The target is a MarR family winged helix-turn-helix transcriptional regulator from Clostridiaceae.

Target sequence: MEFSMGRNLSFIYRSYHKYMNKVLKDLNVCAGEFPILLALSKREGLGQNELSRVVRMNKSLVSRHIQTLSSKGFINIEQKKESNNKNILSLSSDGKKLIPKIITAKNNWEEEVLKDFTTKEKECFFNMLNKLVDISYNIVQNNT

Starting minibinder sequence: SNKFTIEDLEVLLGILQVMIAIFDAIFENGDDDDIDDELQEMAGFAYVLYEDYLEEYEEKKKQQ

Folding the sequences together gives this model.
């Protein structure tokens, strides 16, 4: 059996996603809700369509997460009567209190991963990954 | 946030850039309605974290 680069990268991000999901569950947050919460922490008053573009999730998935976050009391939804599709979204005070806790959990995992690398190993890894990024972008541009 | 060195951020950005390239390839080859919800959520993590670390990286580069 042969390990591929894509399989190895898939294992890394699934592992990170599973870790964050476990920690976010203790905060009463699902993994799919984290990108929405973080995006709103950066920009108050996002429209729902703009949020969908920022987090790169389709509108129905975003709508479901928004409904769940609102029912948990973590976001505020203000509806604009000018358009049926215009919701204005912001963090509630409870939602804002989550952000430092989520960031701490994220940083803890990343610190554990990075602590076993030397500076030289990090530099070598970065140079190799820059080459891979260029190759991957060429593949995406040429195969669409 | 301020705990990560420039070298740490370069590793994190590199990993996320490759993950984003893989996600972009998957999404461009499928219909939006056919893409798995969990996969979209994982991609959302990658995009949001990439922007966050890029901002921190650029801030630290200005201080060099």
């Amino acid at each position: 059996m042969e390990f591929s680069m894509g399989r190895n990268l898939s294992f890394i991000y699934r592992s990170y996603h599973k870790y964050m999901n476990k920690v976010l569950k203790d905060l009463n947050v699902c993994a799919g809700e984290f990108p929405i919460l973080l995006a709103l922490s950066k920009r108050e008053g996002l429209g729902q369509n703009e949020l969908s573009r920022v987090v790169r999730m389709n509108k129905s998935l975003v709508s479901r997460h928004i409904q769940t976050l609102s029912s948990k009391g973590f976001i505020n939804i203000e509806q604009k009567k000018e358009s049926n599709n215009k919701n204005i979204l912001s963090l509630s005070s409870d939602g804002k209190k989550l952000i430092p806790k989520i960031i701490t959990a994220k940083n803890n995992w990343e610190e554990e991963v990075l602590k076993d690398f030397t500076t030289k190993e990090k530099e070598c890894f970065f140079n190799m990954l820059n080459k891979l990024v260029d190759i991957s972008y060429n593949i995406v541009q040429n195969n669409t | 946030s301020n705990k990560f060195t420039i070298e740490d951020l370069e590793v994190l950005l590199g990993i996320l850039q490759v993950m984003i390239a893989i996600f972009d390839a998957i999404f461009e080859n499928g219909d939006d309605d056919d893409i798995d919800d969990e996969l979209q959520e994982m991609a959302g993590f990658a995009y949001v974290l990439y922007e966050d670390y890029l901002e921190e990286y650029e801030e630290k580069k200005k201080q060099q």

All structures and binding effects described here are predicted by computer, not measured in a laboratory.

## Candidate 1

What happens when the binder's glutamate 10 goes to phenylalanine, glutamate 38 to leucine and valine 48 to alanine? The starting design, our current lead, cannot be placed reliably on the target, so these residues have no known partners.

Result: The candidate is inferior by the score. Its position is uncertain too, leaving no contacts to explain why.

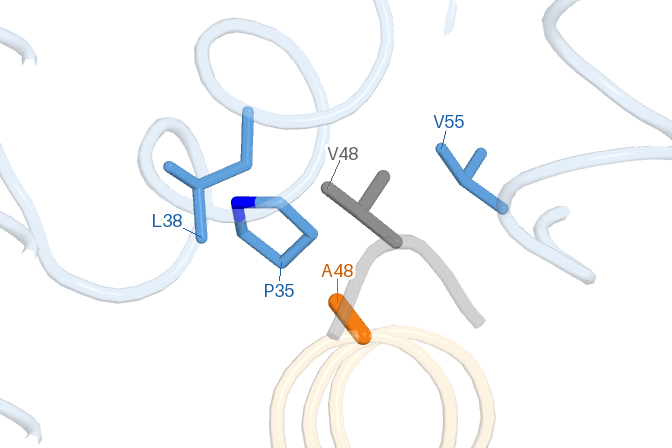
Valine 48 to alanine near target Pro35, Leu38 and Val55, with the old side chain gray, the new one orange and target residues blue. Dashes in these pictures mark polar contacts in a single prediction; the text follows the consensus of the predictions, so the two can differ.

## Candidate 2

How does the binder fare with phenylalanine 4 to tyrosine, glutamate 28 to lysine and glutamine 40 to arginine, all without established contacts?

Result: A predicted loss. The binder becomes more positive but still finds no definite placement.

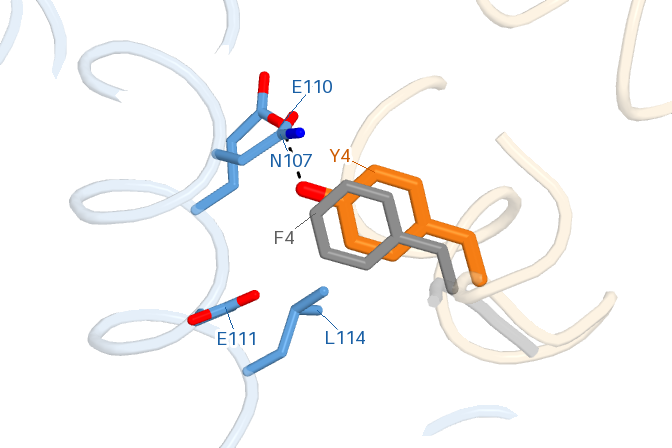
Phenylalanine 4 to tyrosine near target Asn107, Glu110, Glu111 and Leu114.

## Candidate 3

What about isoleucine 15 to leucine, glycine 44 to aspartate and leucine 49 to phenylalanine, helical positions whose partners are also unknown?

Result: This combination is inferior by the score. Docking remains unresolved, and no single mutation can be blamed.

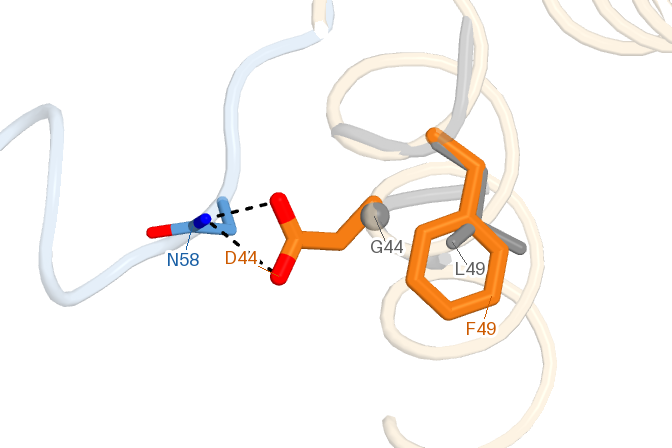
Leucine 49 to phenylalanine and glycine 44 to aspartate near target Asn58, with the old binder overlaid on the new pose.

## Candidate 4

What does valine 18 to histidine do alone? This first-helix valine has no dependable contacts.

Result: The larger, more polar side chain brings a predicted loss, with no trustworthy interface to interpret.

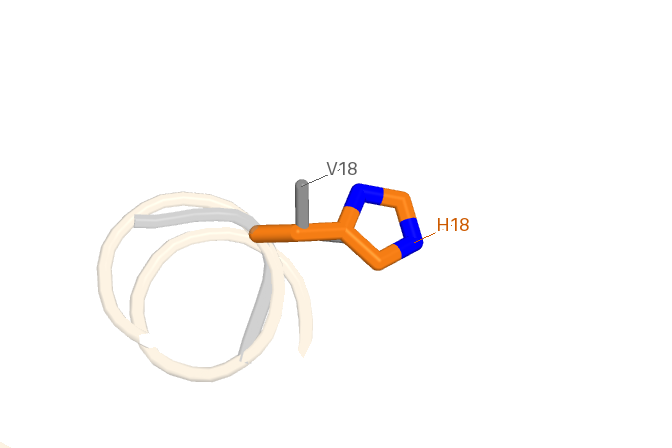
Valine 18 to histidine, with the old binder overlaid on the new pose and no target residue close enough to draw.

## Candidate 5

And glycine 44 to leucine, at a second-helix position with no assigned partner?

Result: Another predicted loss. Leucine generally suits helices better than glycine, yet the complex stays poorly defined.

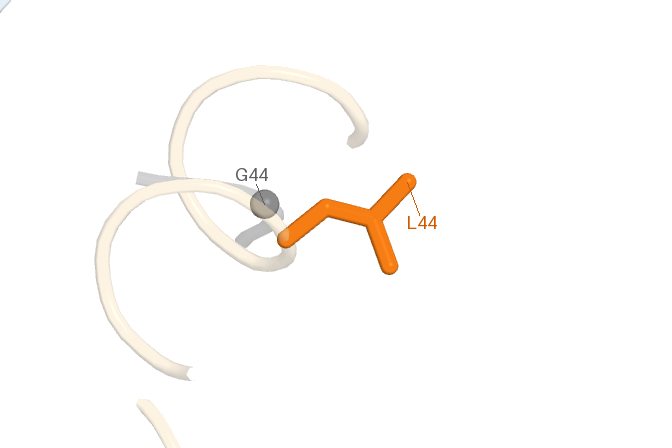
Glycine 44 to leucine, with the old binder overlaid on the new pose and no target residue near enough to show.

## Candidate 6

What follows from methionine 19 to glutamine, in the first helix? The methionine has no identifiable partner.

Result: The candidate is superior by the score and becomes the current lead. The binder now has a defined position, with Gln19 hydrogen bonding to target Ser10 and resting against both Ser10 and Tyr13. Glutamine keeps roughly methionine's reach but ends in an amide, which plausibly suits this partly polar patch.

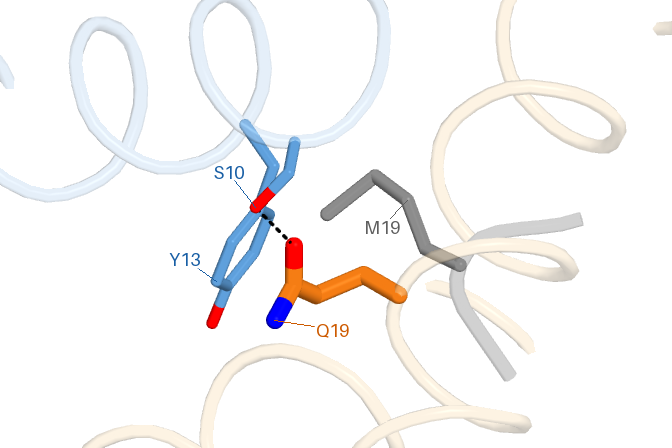
Methionine 19 to glutamine beside target Ser10 and Tyr13.

## Candidate 7

Does it matter if glutamate 10 goes to glutamine and aspartate 37 to glutamate? Binder Glu10 lies against target Phe126, while Asp37 touches target Leu61 and forms a salt bridge with Arg64.

Result: Essentially no predicted change, and the current lead stays. All those contacts survive, suggesting that position 10 needs no charge and either acid can serve at 37.

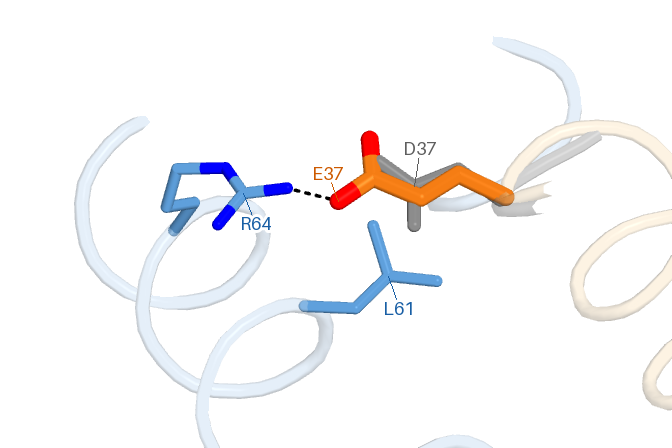
Aspartate 37 to glutamate beside target Leu61 and Arg64.

## Candidate 8

What is the effect of glutamate 56 to glutamine? This second-helix residue has no persistent contact with the target.

Result: The two designs are about level by the score, so the mutation is not kept. Gln56 also stays clear of the target, while binder Gln19 loses its packing against target Ser10.

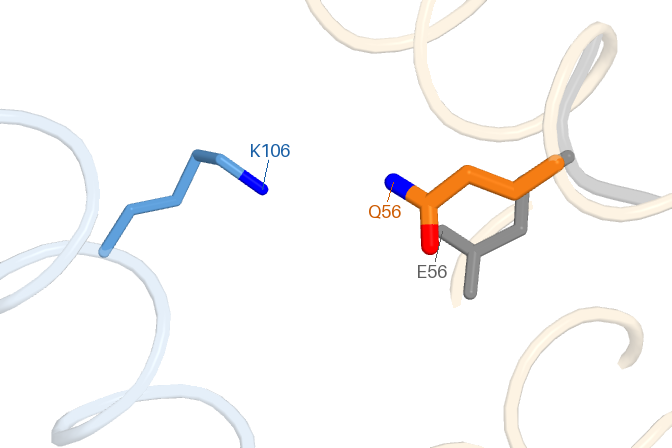
Glutamate 56 to glutamine near target Lys106.

## Candidate 9

How do valine 11 to isoleucine and phenylalanine 45 to tryptophan fare? Binder Val11 meets target Leu114 and Phe125, and Phe45 nestles among target Tyr13, His17, Met20 and Phe34.

Result: A large predicted loss, and the binder's placement becomes unreliable. Both mutations add bulk at hydrophobic contacts, so crowding is plausible, though either could be responsible.

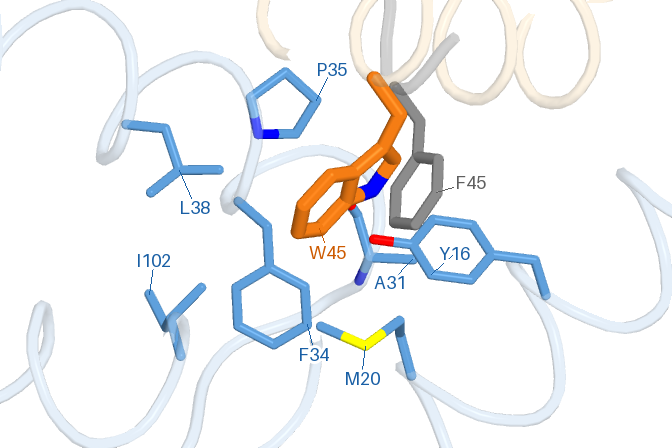
Phenylalanine 45 to tryptophan among target residues including Tyr16, Met20, Phe34 and Pro35.

## Candidate 10

What comes of phenylalanine 27 to tyrosine with methionine 42 to glutamate? Binder Phe27 has no lasting target contact. Met42 touches target Tyr13, Arg14 and His17, and its backbone hydrogen bonds to Tyr13.

Result: A predicted gain, and both mutations enter the current lead. Tyr27 hydrogen bonds to the backbone of target Arg56, using a hydroxyl that phenylalanine lacks. Glu42 keeps the Tyr13 and His17 contacts but no longer packs against Arg14, though its negative charge may suit that basic neighbor. Binder Gln19 loses its packing against target Ser10. Neither mutation can claim the gain alone.

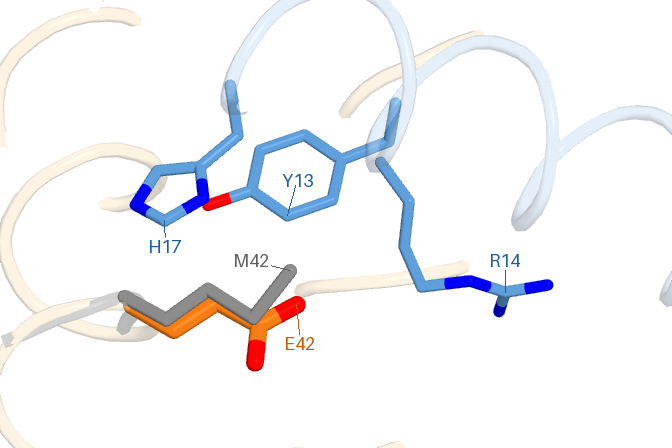
Methionine 42 to glutamate beside target Tyr13, Arg14 and His17.

## Candidate 11

What does glutamate 56 to glutamine do in this background? Binder Glu56 still has no regular partner on the target.

Result: This time it is superior by the score and joins the current lead. Gln56 makes no lasting contact either, so the interface does not explain the gain. Given the earlier tie, the effect may depend on background or reflect variation between predictions.

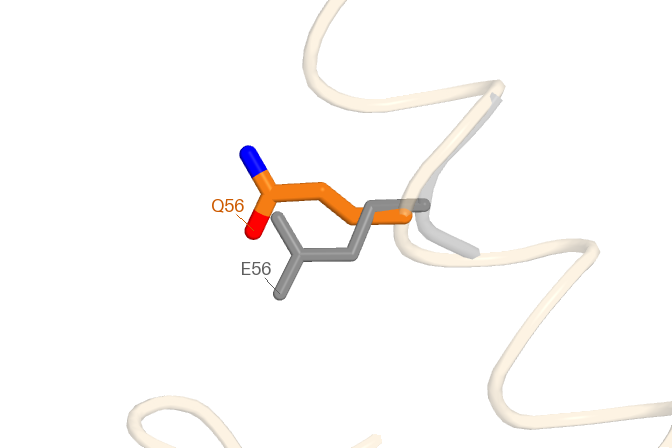
Glutamate 56 to glutamine, with no target residue close enough to draw.

## Candidate 12

What happens with lysine 3 to isoleucine, glutamine 19 to isoleucine and glutamate 41 to tryptophan? Binder Lys3 forms a salt bridge with target Glu111. Gln19 hydrogen bonds to target Ser10 and touches Tyr13, while Glu41 hydrogen bonds to target His65 and touches Gly32 and Met57.

Result: The candidate is far inferior by the score and cannot be positioned with confidence. Three polar partners become hydrophobic at once, which probably sacrifices their bonds, and tryptophan may also crowd its site.

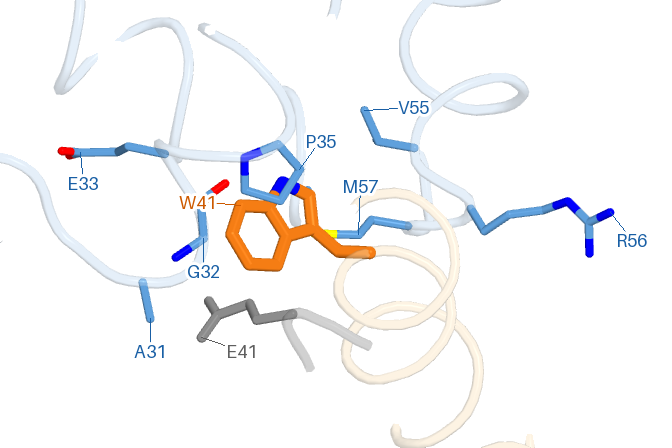
Glutamate 41 to tryptophan near target Gly32, Pro35 and Met57, with the variant overlaid on the earlier design's pose.

## Candidate 13

What about leucine 13 to isoleucine, isoleucine 20 to valine and glycine 44 to alanine? The first two make no consistent target contact, and binder Gly44 only grazes target Pro35 and Val55.

Result: A predicted gain, and all three pass into the current lead. Ala44 sits against target Pro35, Val55 and Met57, while binder Ile13 and Val20 stay off the interface. Elsewhere, binder Phe4 gains contact with target Glu111, Val11 trades target Phe126 for Phe125, and Glu41 leaves target Met57.

Alanine's methyl may fill a small hollow and steady the helix, though it is not tested alone. The earlier losses with leucine and aspartate here fit a preference for small residues, but come from designs of uncertain placement.

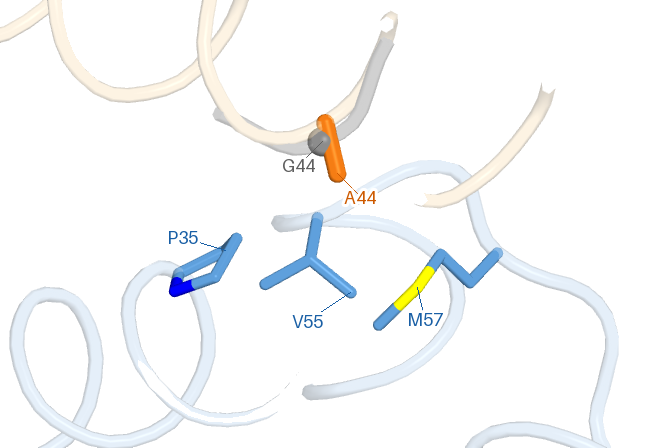
Glycine 44 to alanine beside target Pro35, Val55 and Met57.

## Candidate 14

How does the binder respond to glutamine 40 to leucine and tyrosine 53 to phenylalanine? Gln40 hydrogen bonds to the backbone of target Asn58 and touches Leu61. Tyr53 hydrogen bonds to target Tyr16 and Glu110.

Result: The predicted loss is large, and no reliable arrangement remains. Both replacements keep a similar size but remove the hydrogen-bonding groups, suggesting that at least one of these polar anchors matters greatly.

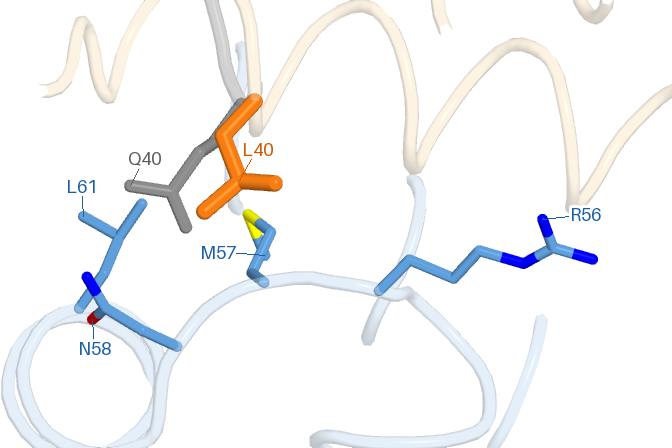
Glutamine 40 to leucine near target Asn58 and Leu61, with the variant overlaid on the earlier design's pose.

## Candidate 15

What does valine 48 to methionine do? Binder Val48 sits among target Pro35, Leu38 and Val55.

Result: Methionine is inferior by the score. It keeps Pro35 and Leu38 but exchanges Val55 for target Ala39. Binder Glu51 gains a salt bridge with target Arg56, while Leu49 and Asp52 lose their packing against target Phe34 and Lys42, respectively. The longer side chain may nudge the helix out of register.

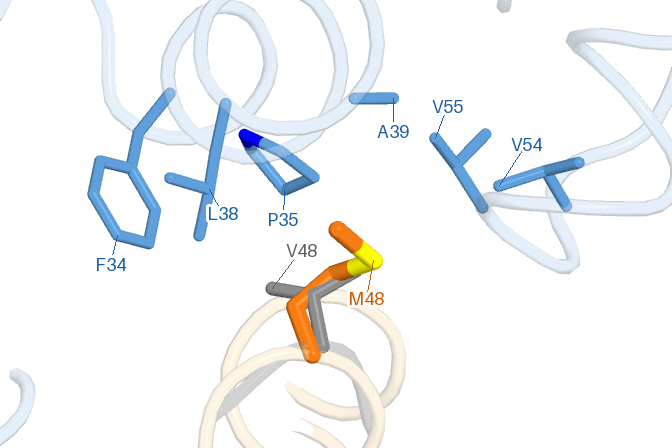
Valine 48 to methionine among target residues including Pro35, Leu38, Ala39 and Val55.

## Candidate 16

How does glutamate 42 to aspartate compare? In the current lead, Glu42 touches target Tyr13 and His17, hydrogen bonds to Tyr13 through its backbone, and now forms a salt bridge with Arg14.

Result: A tie by the score, so glutamate stays. Asp42 keeps the salt bridge and backbone bond and adds a hydrogen bond to Tyr13. It gives up the packing, and binder Ala46 loses its backbone bond to the same tyrosine. These changes apparently balance.

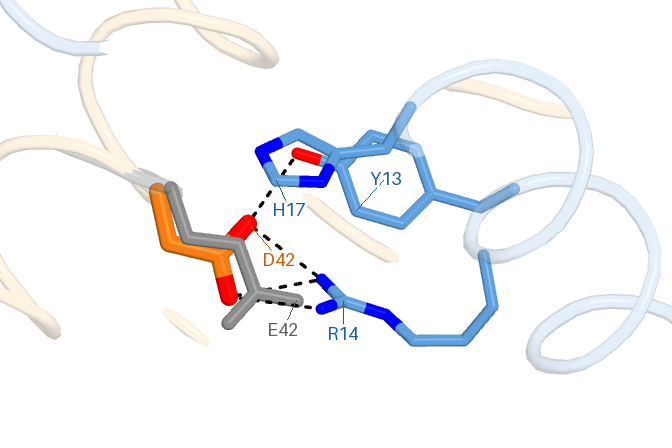
Glutamate 42 to aspartate beside target Tyr13, Arg14 and His17.

## Candidate 17

What follows from leucine 16 to alanine, glutamine 19 to methionine and tyrosine 47 to arginine? In the current lead, Leu16 and Gln19 rest against target Tyr13, and Tyr47 against target Arg56.

Result: A predicted loss. Ala16 no longer reaches the target, while Met19 touches target Ser10 and Tyr13. Arg47 still meets target Arg56, putting two positive charges close together. Binder Tyr27 loses its bond to that residue's backbone, and Val48 and Leu49 lose target Val55 and Phe34, respectively. Repulsion and thinner packing could both contribute.

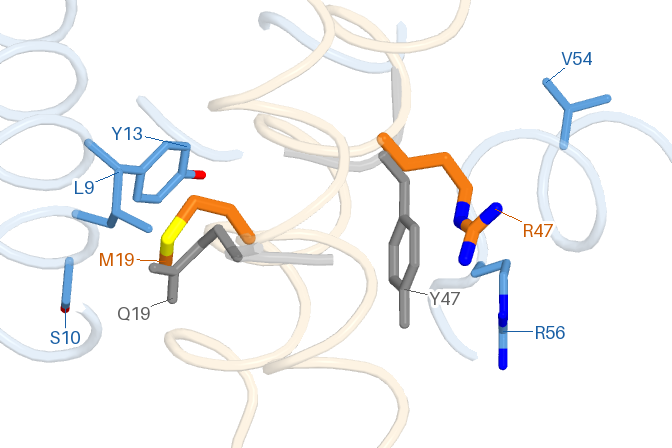
Glutamine 19 to methionine and tyrosine 47 to arginine near target Ser10, Tyr13 and Arg56.

## Candidate 18

What is the effect of glutamate 41 to proline? Binder Glu41 touches target Gly32 and hydrogen bonds to His65.

Result: Proline is far inferior by the score. It touches target Gly32, Met57 and Leu61 but loses the His65 bond. Binder Glu42 also loses its salt bridge with target Arg14, and Val11 its contact with target Phe125. Lacking a backbone amide hydrogen, proline probably distorts the helix as well.

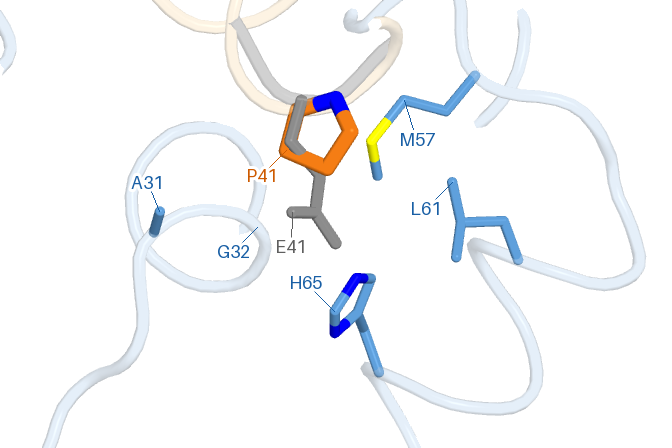
Glutamate 41 to proline near target Gly32, Met57, Leu61 and His65.

## What this target wants

The best design is candidate 13, far superior to the start by the score and with a confidently predicted interface. It carries glutamine 19, tyrosine 27, glutamate 42, glutamine 56, isoleucine 13, valine 20 and alanine 44.

Final sequence: SNKFTIEDLEVLIGILQVQVAIFDAIYENGDDDDIDDELQEEAAFAYVLYEDYLEQYEEKKKQQ

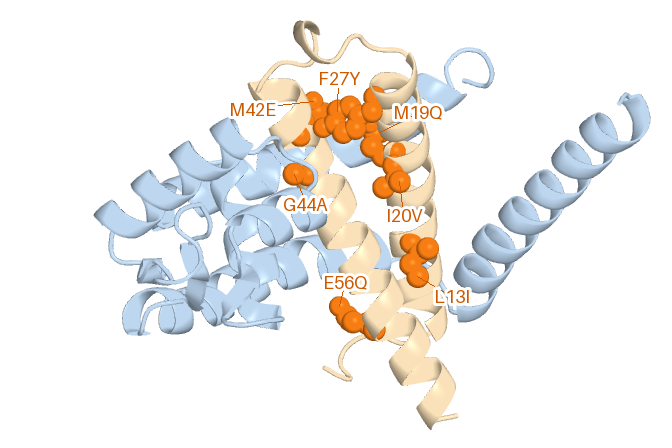
The final complex, with the target pale blue, the binder pale orange and side chains that differ from the start as orange spheres.

The predictions favor closely fitted hydrophobic residues along the binder's second helix: Phe45 against target Tyr13, Tyr16, His17, Met20 and Phe34, with small Ala44 and compact Val48 around target Pro35 and Val55. On the first helix, Val11 meets target Leu114 and Phe125, and Leu16 meets Tyr13. Glutamine is favored over methionine at 19, although its bond to target Ser10 does not persist in the final model.

Around this core, the predictions favor hydrogen-bonding side chains: Tyr27 for the target's Arg56 backbone, Gln40 for its Asn58 backbone, Glu41 for His65, and Tyr53 for Tyr16 and Glu110. Charges are complementary, with binder Lys3 facing target Glu111 and either acid at 37 and 42 facing target Arg64 and Arg14.

The predictions argue against methionine at 48 and proline at 41. On the weaker evidence of combined mutations, they also discourage extra bulk at 11 or 45, positive charge at 47, and hydrophobic replacements for the polar anchors.